Recognition of a bS18 acetyltransferase by a helical minibinder

The binding site on [ribosomal protein bS18]-alanine N-acetyltransferase poses a problem of mixed chemistry. Aromatic and aliphatic side chains lie among carboxylates, arginines and loop backbone, so a binder has to cover nonpolar surface without leaving the neighbouring polar groups short of partners. The binder considered here is an 84-residue minibinder. Every structure and every effect on binding described below comes from computation rather than measurement.

Target sequence: MARRPEEFTRAFSPERMMLSDISEVVALEQSVSPTPWSKTIFTDCLKAGYECWVLRSPEVFGYLIFASAAQESHLLNIAIHPDSQGRGFGSSFLEFAISLAAKEGADRLFLEVRPSNSSARALYQKKDFRFLGRRPNYYGRPAKEDALVLSLEFKPD

Starting binder sequence: ELLTKEELAEQLPPRLQPIFKIFFFQFRVYFSRHGAEDYEELTLRAGQLLVEALQEKLKTRKPEEITIEEVMRIHEEVVEEILR

In the starting model, the binder's second helix meets the target with residues from Pro18 to His34, and its fourth helix with residues from Ile68 to Glu76. Each mutant is made from the incumbent, the best design so far, and is compared with it.

1. F25N is predicted to be strongly deleterious. Phe25, in the binder's second helix, rests in a largely hydrophobic patch formed by the target's Trp37, Ile41, Cys45, Tyr50 and Leu76. With asparagine there, the binder cannot be placed reliably, so no new contacts can be described. A small polar amide is presumably a poor substitute for a ring on this surface. Phe25 stays.

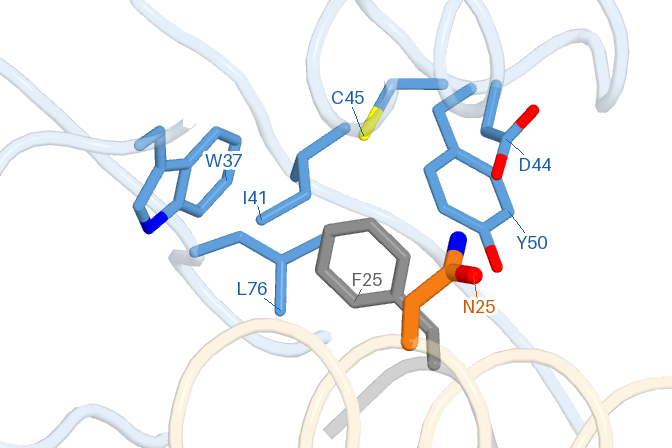
F25N beside target Trp37, Ile41, Cys45, Tyr50 and Leu76, with the old side chain in gray, the new one in orange and target residues in blue. Here and below, any dashes link polar atoms that lie close in one sampled model; some don't hold up in repeat predictions, and the text doesn't count them.

2. E76R ranks lower than the incumbent and is set aside. Glu76, in the binder's fourth helix, lies against target Arg135 and forms a salt bridge with it, whereas the new arginine touches target Pro136 instead. Binder Gln26 also loses its hydrogen bonds to target His74 and Glu112. The likely cost is the exchange of an ion pair for neighbouring positive charges.

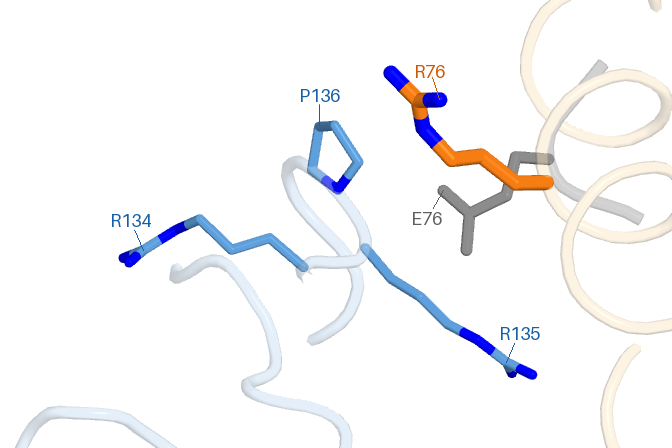
E76R with target Arg134, Arg135 and Pro136.

3. I68F is expected to hurt. Ile68, in the binder's fourth helix, sits against target Glu72 and Phe110. Phenylalanine keeps both neighbours and also reaches target His74, but more contact need not mean a better fit: the ring may cover polar groups without offering them a hydrogen bond. The incumbent is unchanged.

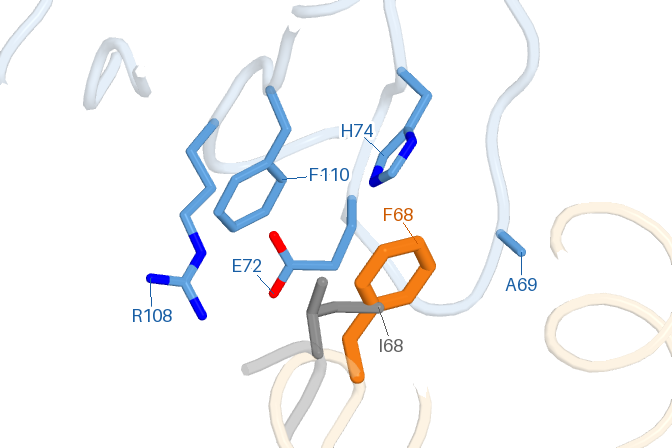
I68F among target Glu72, His74 and Phe110.

4. F25K ranks far lower. The contacts of binder Phe25 with the patch around target Trp37 and Leu76 give way to a complex too uncertain to interpret. Lysine has a long aliphatic stem, but it lacks a flat face and ends in a charge that is probably costly to bury here. The starting design remains the incumbent.

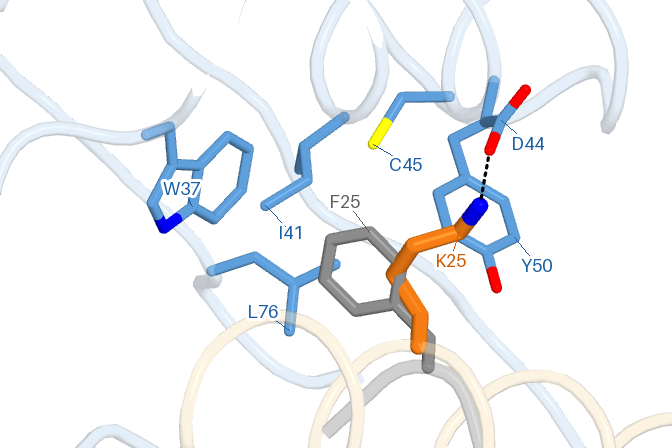
F25K facing target Trp37, Ile41, Cys45, Tyr50 and Leu76.

5. R28K is predicted to be beneficial. Arg28, in the binder's second helix, forms a salt bridge with Asp44 on a target helix. Lysine preserves that pairing and adds contact with target Ile41, which suggests that its slimmer side chain can satisfy the charge while settling onto nonpolar surface. This mutant becomes the incumbent.

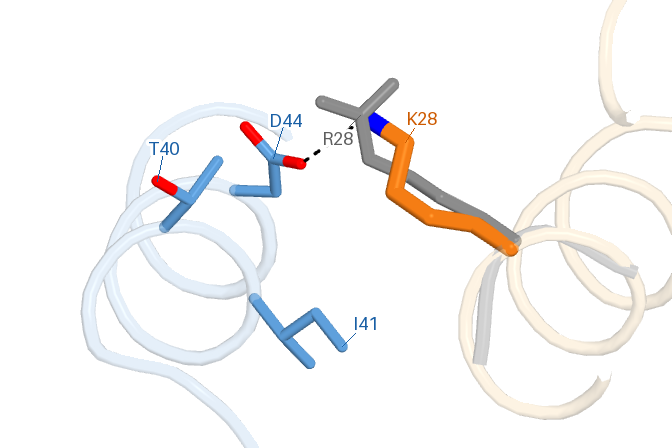
R28K near target Thr40, Ile41 and Asp44.

6. E76D is expected to help. In the model of the current incumbent, binder Glu76 touches target Arg135 and Pro136 but lacks the salt bridge seen at the start. Aspartate both lies against Arg135 and pairs with its charge. Shortening the side chain by a methylene appears to position the carboxylate better, and Asp76 is carried forward with Lys28.

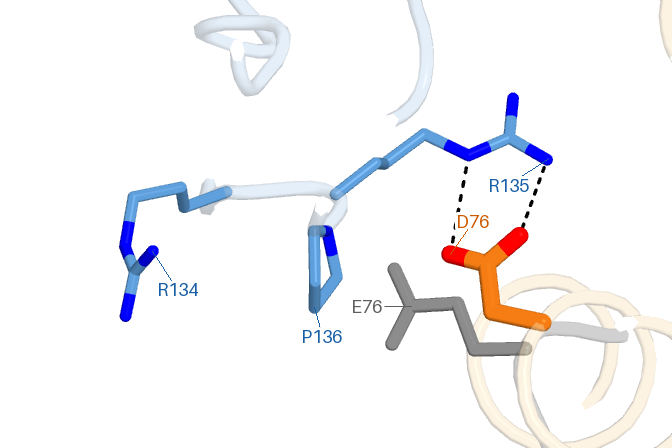
E76D beside target Arg134, Arg135 and Pro136.

7. D76W ranks lower. Tryptophan spreads over target Arg135, Pro136 and Tyr138 but cannot reproduce the salt bridge of binder Asp76. Among other shifts, binder Gln26 and Met72 lose their contacts with Arg135. The broader surface apparently fails to repay the disruption around this arginine, and the aspartate is retained.

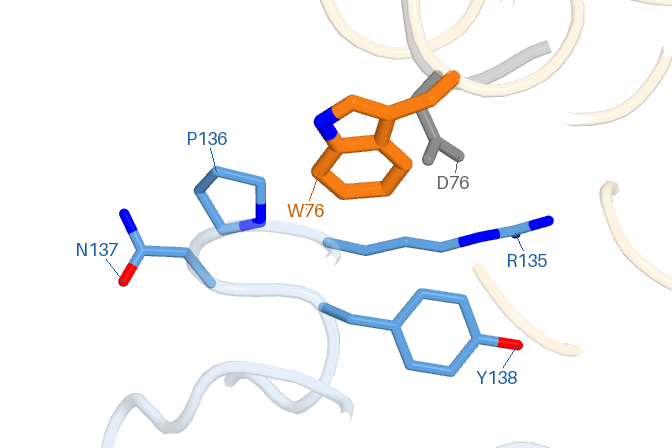
D76W with target Arg135, Pro136, Asn137 and Tyr138.

8. F23W is predicted to be neutral. Phe23, in the binder's second helix, only grazes target Arg135, while tryptophan rests against both Arg135 and His74 of the target. Binder His34 gains a hydrogen bond to the backbone of target Gly140, but binder Gln26 loses its bond to Arg135. The gains and the loss may offset one another, and the mutation is not adopted.

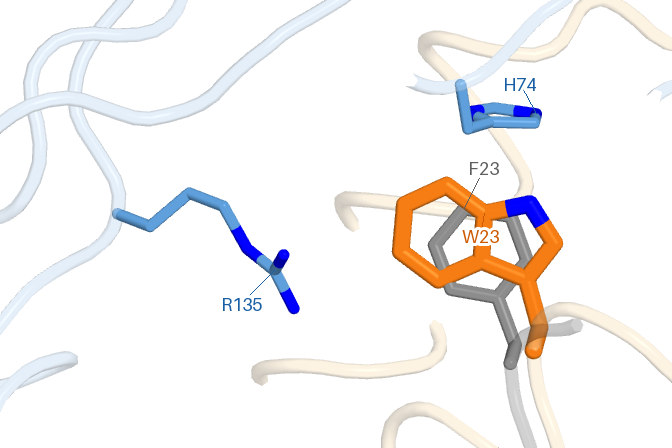
F23W next to target His74 and Arg135.

9. F25H ranks about level with the incumbent. Histidine keeps the contacts of binder Phe25 with target Trp37 and Leu76 and gives up those with Ile41, Cys45 and Tyr50. Set beside the asparagine and lysine mutants, this suggests that a flat aromatic ring matters more than full coverage of the patch, and that the ring may be somewhat polar. With no gain predicted, phenylalanine stays.

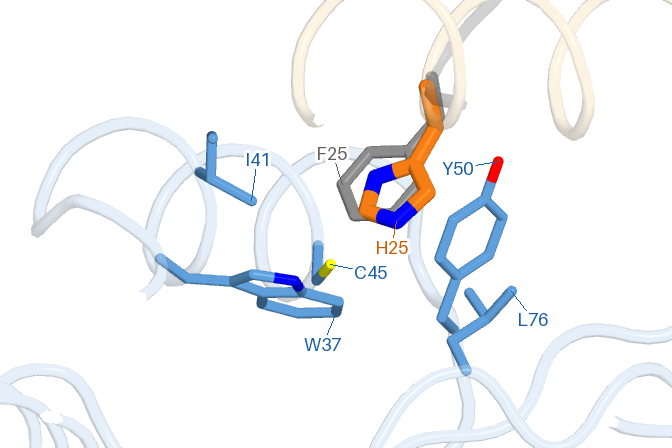
F25H among target Trp37, Ile41, Cys45, Tyr50 and Leu76.

10. R15L is expected to make little difference. Arg15, in the binder's second helix, leans on Ala70 in a target loop, and leucine scarcely reaches that residue. Because neither the lost charge nor the reduced contact shifts the ranking appreciably, the position is probably peripheral. The incumbent stands.

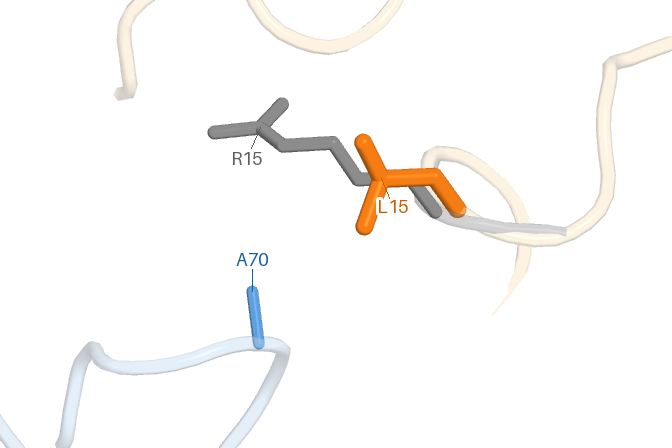
R15L near target Ala70.

11. Q26Y is predicted to be deleterious. Gln26, in the binder's second helix, hydrogen-bonds to target Arg135 and Tyr138. Tyrosine bonds instead to target His74 and Glu112 and presses against Leu76, Glu112 and Tyr138. Hydrogen bonds are not interchangeable, and the flexible amide seems to suit this polar region better than a rigid phenol. Gln26 is kept.

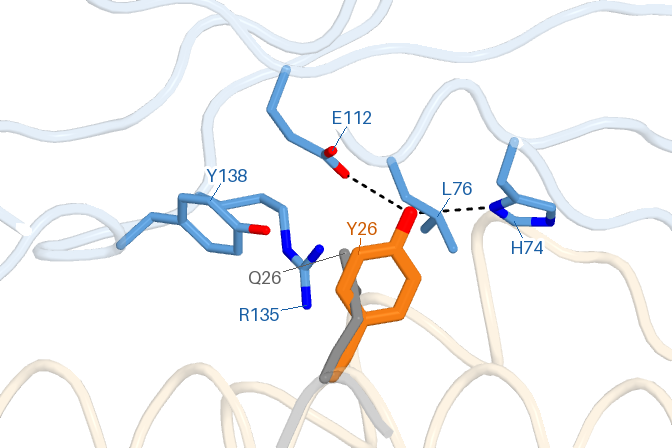
Q26Y with target His74, Leu76, Glu112, Arg135 and Tyr138.

12. H34N leaves the ranking essentially unchanged. His34, late in the binder's second helix, rests on target Gly140, whereas asparagine makes a hydrogen bond to the backbone of target Arg141. These ways of meeting the loop appear to be of similar value, and the incumbent keeps its histidine.

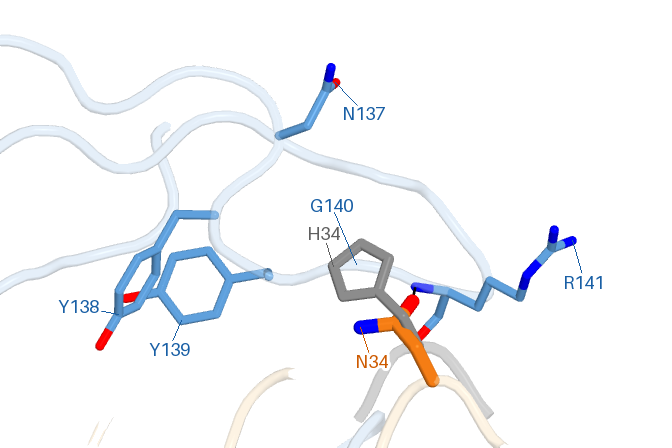
H34N beside target residues Asn137 to Arg141.

13. I22W is expected to hurt. Ile22, in the binder's second helix, fits against Ala67 and Ser68 on a target strand. Tryptophan retains these and extends to target Ala69, Glu72, Ser73, His74 and Phe110. The contacts alone do not explain the decline, although so large a ring may crowd the strand. The mutation is dropped.

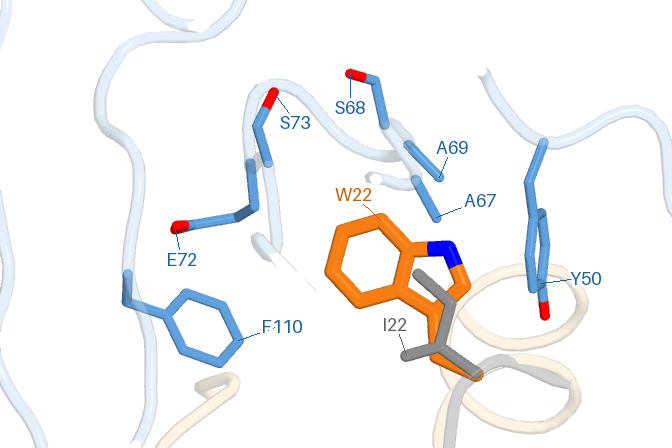
I22W among target Ala67, Ser68, Ala69, Glu72, Ser73 and Phe110.

14. I68Y ranks higher. Tyrosine keeps the contacts of binder Ile68 with target Glu72 and Phe110, and both touches target His74 and hydrogen-bonds to it. Elsewhere, binder Ile22 reaches target Ala69 and binder Glu69 leaves target Leu132. Phenylalanine at position 68 meets the same neighbours without the hydrogen bond and ranks lower, so the hydroxyl is the probable source of the gain, though the two mutants come from different incumbents. Tyr68 joins Lys28 and Asp76 in the new incumbent.

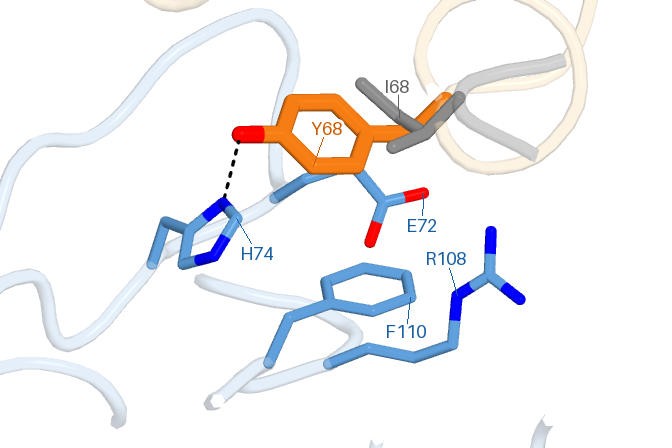
I68Y with target Glu72, His74, Arg108 and Phe110.

15. D76L is predicted to be deleterious. Leucine touches target Pro136 but forfeits the packing and salt bridge between binder Asp76 and target Arg135. Binder Gln26 and Met72 also disengage from that arginine, amid other rearrangements. Leucine resembles aspartate in shape, so the result points to the missing charge. Asp76 remains.

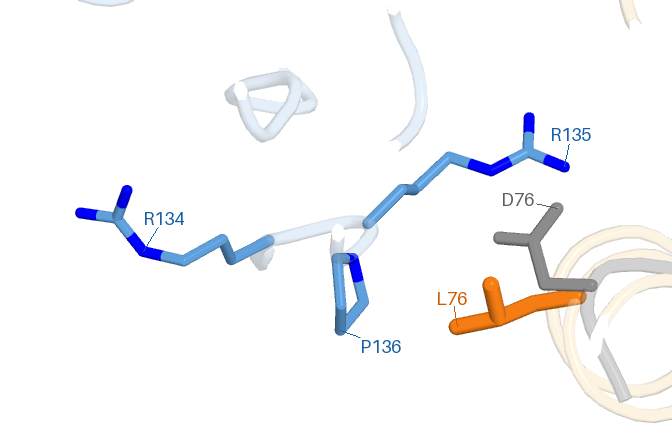
D76L near target Arg134, Arg135 and Pro136.

16. Y30H is expected neither to help nor to hurt. Tyr30, in the binder's second helix, lies against target Tyr138 and hydrogen-bonds to the backbone of target Asn137. Histidine keeps only the contact with Tyr138, and binder Gln26 loses its bond to that residue. These particular hydrogen bonds seem to contribute little. The mutation is not carried forward.

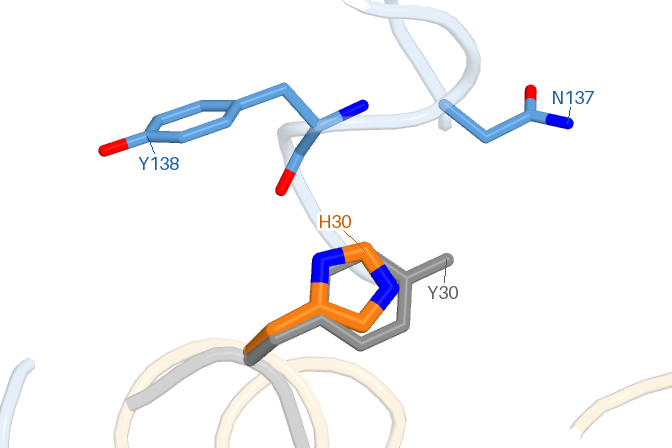
Y30H beside target Asn137 and Tyr138.

17. Y39W is predicted to be neutral. At this position in the binder's third helix, either ring merely brushes target Thr40. Binder Tyr30 and His34 lose their hydrogen bonds to the backbone of target Asn137, again suggesting that bonds to this part of the loop are dispensable. The incumbent is retained.

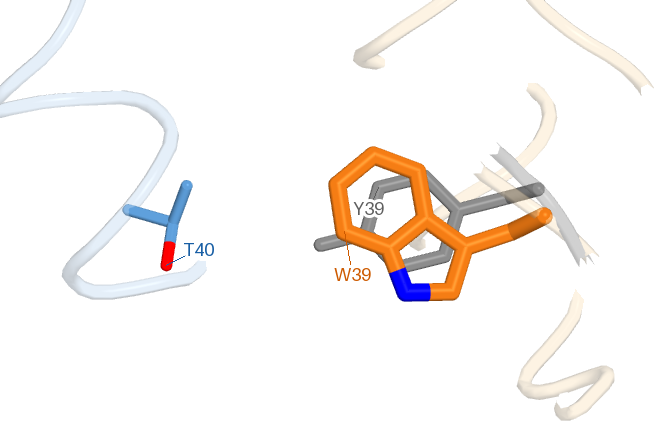
Y39W next to target Thr40.

The best design of the series is R28K+E76D+I68Y. It ranks far higher than the starting binder, and its interface is modelled with confidence.

Final binder sequence: ELLTKEELAEQLPPRLQPIFKIFFFQFKVYFSRHGAEDYEELTLRAGQLLVEALQEKLKTRKPEEITYEEVMRIHDEVVEEILR

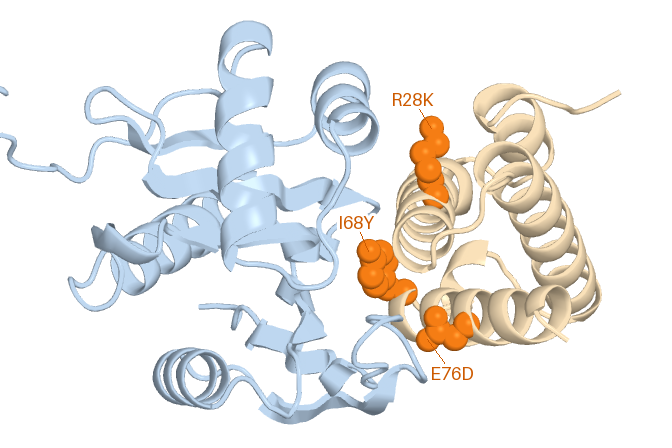
The final complex, with the target in pale blue, the binder in pale orange and the side chains changed by R28K+E76D+I68Y as orange spheres.

On the binder's second helix, the predictions favor an aromatic ring at position 25, facing target Trp37 and Leu76, where phenylalanine and histidine serve about equally. Around it they favor a compact isoleucine at 22, a glutamine at 26 within reach of target Arg135, and a lysine at 28 that pairs with target Asp44 while touching Ile41. On the fourth helix, they favor tyrosine at 68, hydrogen-bonded to target His74, and a short acidic side chain at 76. That acid joins binder Gln26, Met72 and His75 around target Arg135, which appears to be the polar centre of the site. Binder positions 15, 23, 30, 34 and 39 each tolerate the substitution tried.

The changes to avoid, on these predictions, are above all a small amide or a lysine at position 25, followed by a positive or hydrophobic side chain at 76, a bulky ring at 22 or 26, and a ring without the hydroxyl at 68. Added bulk alone is not expected to strengthen binding to this target; the favored side chains match the shape, charge and hydrogen-bonding needs of the surface they cover.